# A nanobody against a fungal cyanovirin-N domain

The nanobody covered a surface built largely from β-strands on a fungal cyanovirin-N domain-containing protein, where acidic side chains lay among hydrophobic ones. All structures and binding changes described here were computed, not measured in the laboratory.

Target sequence: MSNYSQSAEAFELVDGHILRCNCRNMNGDYVPSELDLDTIIGNNDGQFAWGGQGWSQGAGNPNLEEGWRLTADLPGSDGGPRDRATIDLNEKIGNENGQLVYSG

Starting nanobody sequence: QVKLQQSGGGLVQPGGSLRLSCAASESISGMLYAGWYRQAPGNQRELVATIDSDGETAYADSVKGRFTISRDNAKNTVYLQMNNLEPGDTAVYYCNLIFRIGPYLRIAYWGQGTQVTVSS

Predicted complex (target, then binder):
Amino acid sequence: MSNYSQSAEAFELVDGHILRCNCRNMNGDYVPSELDLDTIIGNNDGQFAWGGQGWSQGAGNPNLEEGWRLTADLPGSDGGPRDRATIDLNEKIGNENGQLVYSG
Amino acid sequence: QVKLQQSGGGLVQPGGSLRLSCAASESISGMLYAGWYRQAPGNQRELVATIDSDGETAYADSVKGRFTISRDNAKNTVYLQMNNLEPGDTAVYYCNLIFRIGPYLRIAYWGQGTQVTVSS
């Protein structure tokens, strides 16, 4: 299922949009895995949207807080500013035997 | 979208056997791997068996020697053969299949769950 951060460590946001961490596998070893959040998250009028694409385009100050909370300044559909957006990556991203997976 | 349909669960006495099936709506020949999980009331979900694209298997210590995962690509189905069942095996069993869509994206599809109850 989801909740990847409960069995992973060494979280980073590579190039501002790629989730990278060391994920625990069935043997108890932590192995590196990556997932490009731009392939599964978009920007809907300044809010993150699961199932979209390309949220990082035009985004400001992207950050990965506590290993699972993605935040960024996303432009609205009119190009104007919106309140800083947040999304809980644990909602749909899991660790399956050391690999990050999306459960759409 | 791949849909997974599970079957084969039920009630069995200790020492008995069951075979769980997980039938996919699309070909599984390209899957990255499949797994079987189980969850008893009050417990976290436990990964019990996996099979990868090369056919290599792995098992949790609690089921080694008793459970066997297998796949039949012609039937688009993954199986869990469970032998010498014990009351501690009572749980809802879930299958999942993982496909690689690209270098940075893996998608998991989950079955609906099937109850296995082992009671004397």

Residues are numbered sequentially along each chain, not by an antibody scheme. Every substitution was made in the nanobody, and each variant was compared with the template, the best design up to that point.

## CDR3 and the target's strands

At the outset, the binder's CDR3 formed backbone hydrogen bonds with the target's Asp36 and Tyr102, while its framework touched the target's Met1, Met26 and Glu96.

Introduced together, Y33H and L105F were a predicted setback for binding. The binder's Tyr33, in CDR1, had rested on the target's Asn97, and Leu105, in CDR3, on the target's helical Ile40. The variant could not be placed reliably, and neither substitution could be blamed individually.

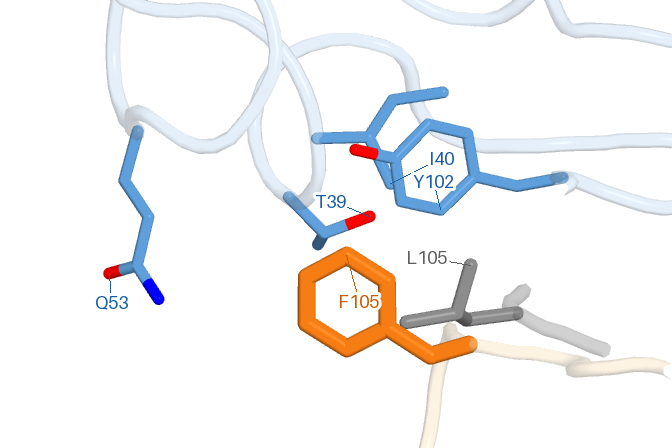
L105F near the target's Thr39, Ile40 and Tyr102, with the old side chain gray, the new one orange and target residues blue. Only one of the repeated predictions is pictured each time, with dashes for its possible hydrogen bonds; the text counts only contacts that most of the models share.

With Y104R, the modelled complex seemed more tightly bound. The binder's Tyr104 had lain against the target's Glu34 and Asp36. Arginine kept the backbone hydrogen bond to Asp36, reached the target's Ile18 and Leu35, and formed a salt bridge with Glu34. A long, positive side chain plausibly suited this acidic patch, and the variant became the template.

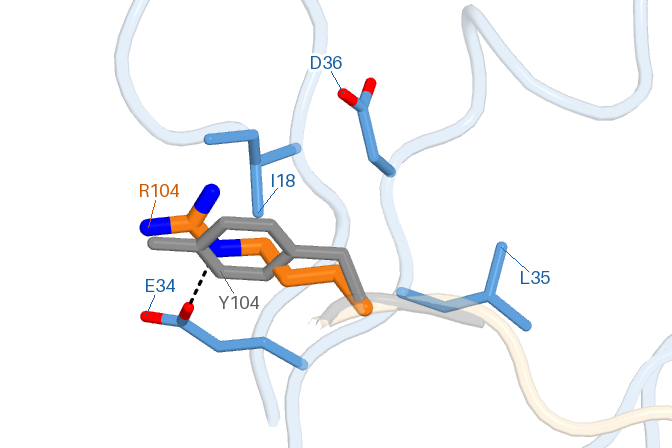
Y104R beside the target's Ile18, Glu34, Leu35 and Asp36.

The pair R104Y and I107V was a probable impairment in the predictions, and its pose was uncertain. It removed the new charge and shortened the binder's Ile107, which had packed against the target's Tyr102. Since tyrosine had already ranked below arginine at 104, valine's contribution was unclear.

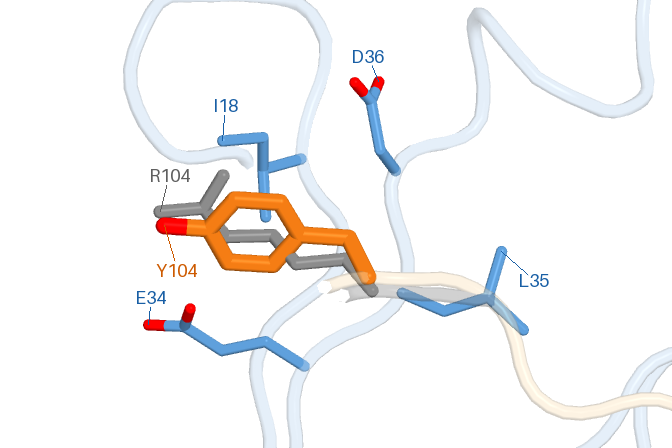
R104Y beside the target's Ile18, Glu34, Leu35 and Asp36.

## Around the target's Glu96

Predicted affinity following A108R turned out much higher. The binder's Ala108, in CDR3, had touched the target's Val101. Arginine preserved the backbone hydrogen bond to the target's Tyr102, packed against Ser103 and made a salt bridge with Glu96, a charge pairing that probably accounted for the gain.

Meanwhile, the binder's Tyr37 lost its hydrogen bond to Glu96, and its Tyr33 and Leu47 left the target's Asn97 and Met26, respectively. These contacts appeared dispensable, and A108R was carried forward.

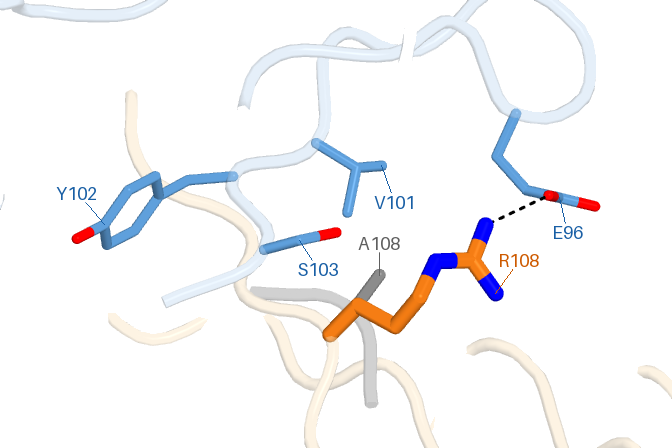
A108R among the target's Glu96, Val101, Tyr102 and Ser103.

What Y33N and I98Y did to predicted binding was weaken it greatly, leaving no dependable pose. The binder's Tyr33 had by then settled against the target's Glu96, and Ile98, in CDR3, against Glu96 and Val101. Asparagine may have been too small or tyrosine too bulky, but the effects were not separated.

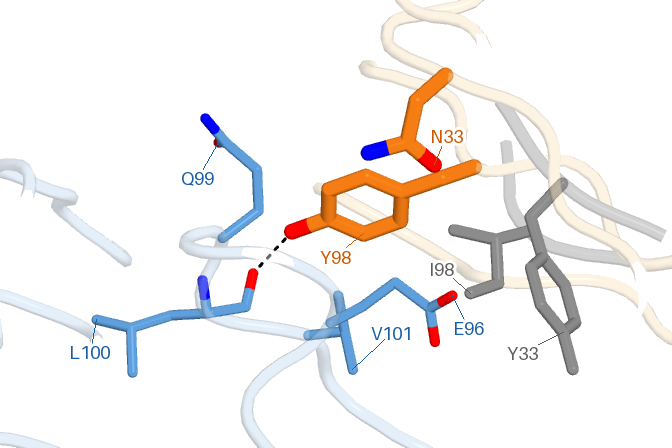
I98Y and Y33N with the target's Glu96, Gln99, Leu100 and Val101.

## The arginines of CDR3

Introduced into the template, R104S and R106W were a severe setback for computed binding. The binder's Arg106 had linked two stretches of the target, hydrogen-bonding to Ser33, Gln99 and the backbones of Glu34 and Leu100. Tryptophan could hardly reproduce that network, and serine lacked the reach and charge of Arg104. No convincing complex emerged, and either loss could have mattered.

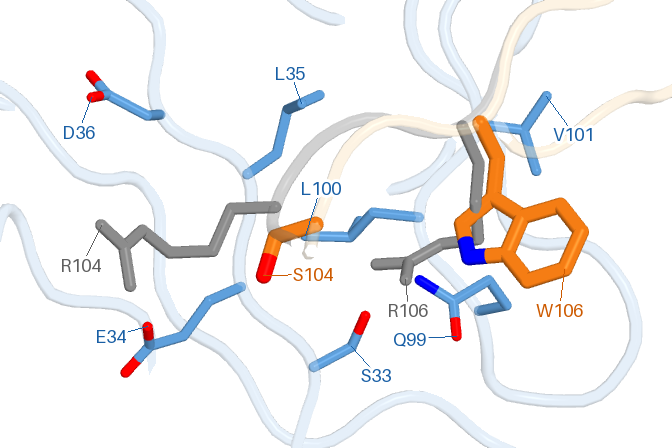
R106W and R104S with target residues Ser33 to Asp36 and Gln99 to Val101.

With R104Y alone, the predicted complex seemed more loosely bound. Tyrosine retained the contacts with the target's Glu34, Leu35 and Asp36 but missed Ile18. Arg104 showed no salt bridge in this template, so its advantage may have come from reach or general attraction to the acidic patch.

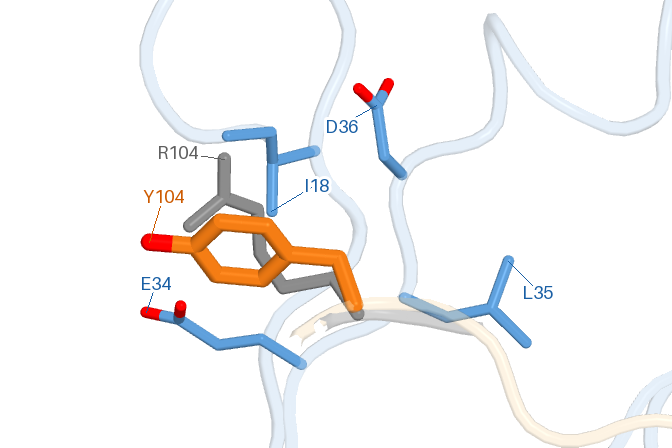
R104Y next to the target's Ile18, Glu34, Leu35 and Asp36.

R108H was, by the computation, a probable major impairment, and gave no trustworthy pose. Histidine is shorter than arginine and mostly uncharged at neutral pH, so it presumably could not sustain the salt bridge to the target's Glu96. Alanine, also less favored here, had the same shortcoming.

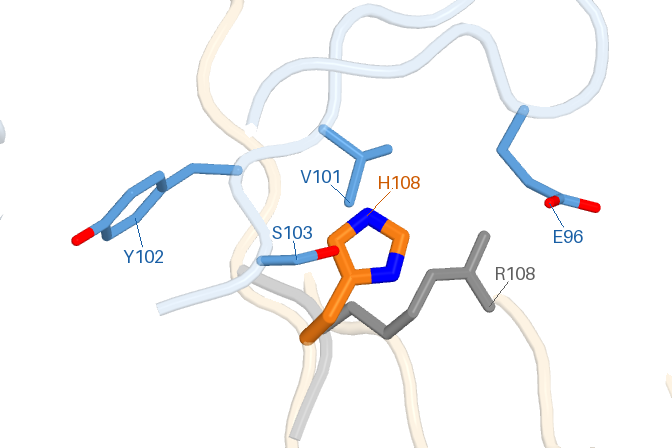
R108H, laid onto the earlier design's pose, with the target's Glu96, Val101, Tyr102 and Ser103.

Expected affinity following R104V and R106N turned out far lower, again without a reliable placement. Both side chains were short and neutral, and asparagine probably could not span the target's Ser33 and Leu100 as Arg106 had. Because two arginines were removed at once, their individual importance remained unresolved.

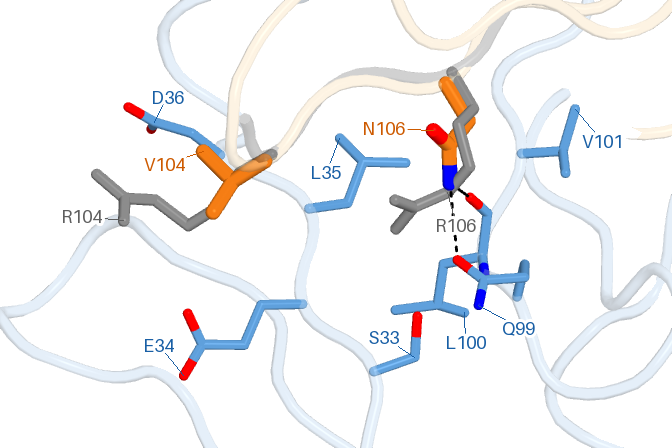
R106N and R104V with target residues Ser33 to Asp36 and Gln99 to Val101.

## The contact loop and its surroundings

What A58N and G102S did to modelled binding was strengthen it. Neither binder position, 58 in CDR2 or 102 in CDR3, touched the target consistently before or after, so contacts did not explain the gain. Replacing a flexible glycine might have steadied the loop, but neither substitution was tested alone. Both entered the template.

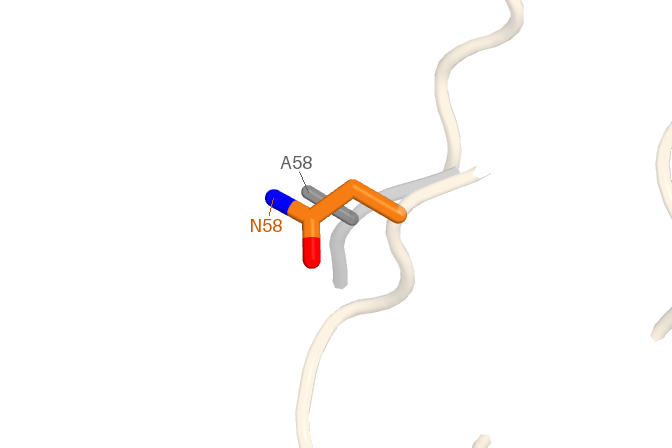
A58N, with no target residue close enough to be drawn.

Introduced into this template, R104Y was a neutral change for predicted binding. Tyrosine gave up a salt bridge with the target's Glu34 and the contact with Leu35, but kept Ile18 and the backbone hydrogen bond to Asp36. Arginine was retained, although its advantage evidently depended on the rest of the binder.

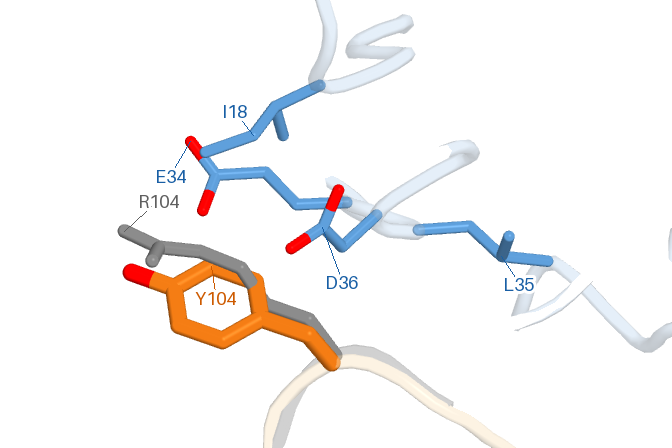
R104Y against the target's Ile18, Glu34, Leu35 and Asp36.

With I98V and R104Y, the computed complex seemed more loosely bound. Tyr104 made the same contacts as in the preceding variant, while the binder's Val98 still met the target's Val101 but no longer Glu96. Since R104Y alone had been neutral here, the shorter side chain at 98 was the likelier cause.

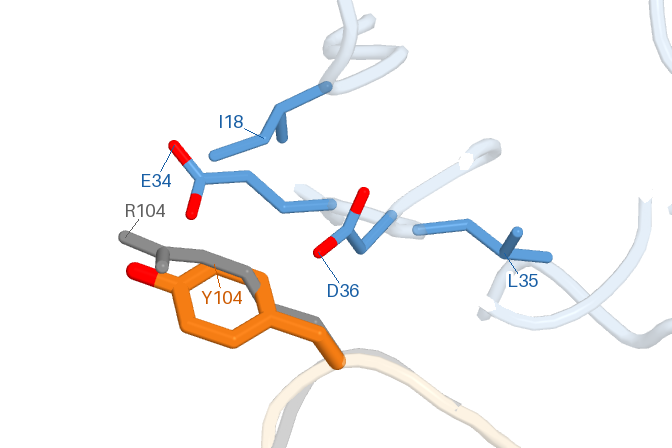
R104Y alongside the target's Ile18, Glu34, Leu35 and Asp36.

F99L was predicted to make little difference on this target and was not adopted. Although this binder position lay in CDR3 next to Ile98, neither phenylalanine nor leucine made lasting contact with the target.

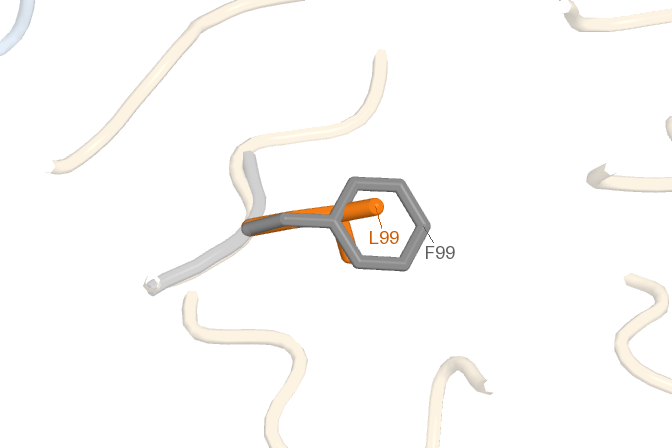
F99L, with no target residue within drawing range.

Predicted affinity following M31F and R104Y turned out lower. Tyr104 again lacked the salt bridge, the binder's Arg106 lost its hydrogen bond to the target's Ser33, and the binder's Leu105 gained contact with the target's Ile40. Comparison with R104Y alone implicated M31F, in CDR1, but neither residue at 31 steadily touched the target, so any effect was presumably indirect.

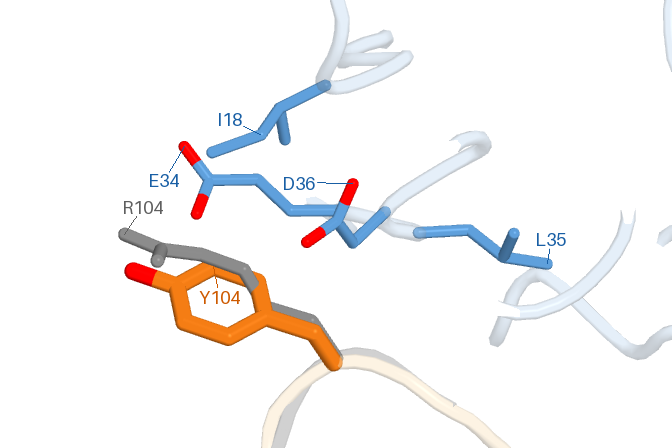
R104Y facing the target's Ile18, Glu34, Leu35 and Asp36.

What P103K and R104Y did to expected binding was leave it about as it was, and the template stood. Where the binder's Pro103 had made no steady contact, lysine only grazed the target's Glu34, and Tyr104 behaved as before. The hydrogen bond from Arg106 to the target's Ser33 disappeared here too, suggesting that its loss alone did not explain the preceding result.

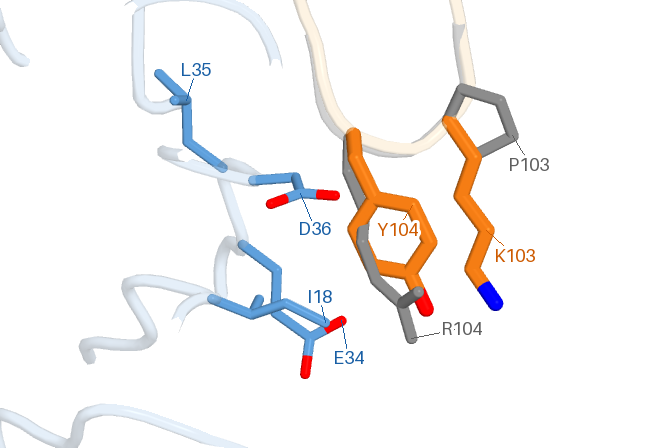
R104Y and P103K near the target's Ile18, Glu34, Leu35 and Asp36.

Introduced on its own, I107T was a setback for modelled binding. Threonine still packed against the target's Tyr102, and the binder's Leu105 gained contacts with that residue and the target's Ile40. A smaller, more polar side chain was probably a poorer partner for the aromatic ring, and the added contacts did not compensate.

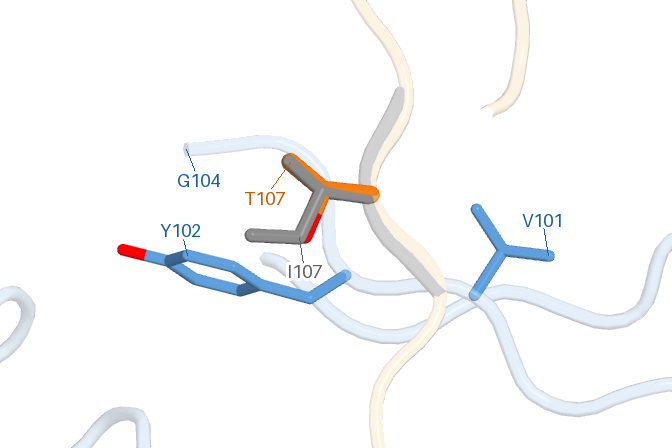
I107T beside the target's Val101, Tyr102 and Gly104.

With D54G, the predicted complex seemed just as tightly bound. This CDR2 position made no persistent contact as either aspartate or glycine, and the template kept its aspartate.

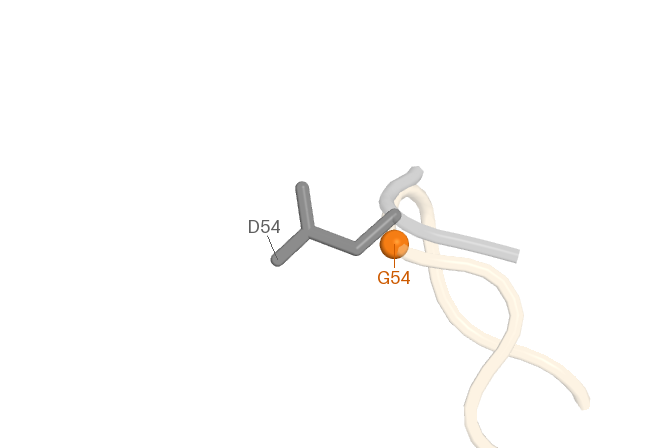
D54G, with no target residue near enough to be shown.

## The interface as a whole

The best design carried A58N, G102S, Y104R and A108R. It had a confidently modelled interface and far stronger predicted binding than the starting nanobody.

Final nanobody sequence: QVKLQQSGGGLVQPGGSLRLSCAASESISGMLYAGWYRQAPGNQRELVATIDSDGETNYADSVKGRFTISRDNAKNTVYLQMNNLEPGDTAVYYCNLIFRISPRLRIRYWGQGTQVTVSS

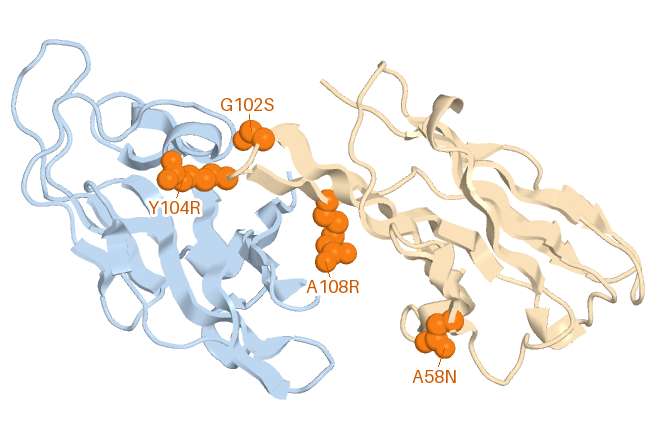
The whole final complex, with the target pale blue, the binder pale orange and side chains that differ from the start as orange spheres.

The predictions favored a CDR3 that hydrogen-bonded through its backbone to the target's Asp36 and Tyr102 and offered long, positive side chains to the nearby acids. The clearest preference was for arginine at binder position 108, opposite the target's Glu96. Arginine at 104, facing the target's Glu34, matched or outperformed tyrosine, depending on the template. Arg106 seemed worth preserving for its hydrogen bonds across the site, although it was never replaced alone.

Around these charges, the models favored isoleucine at 98 against the target's Glu96 and Val101, and at 107 against its Tyr102. The binder's Tyr33 also lay on Glu96, but was changed only in pairs. Asn58 and Ser102 helped jointly without steady target contact. The changes to avoid, by these predictions, were histidine or alanine at 108, simultaneous removal of the arginines at 104 and 106, smaller side chains at 98 or 107, and probably phenylalanine at 31.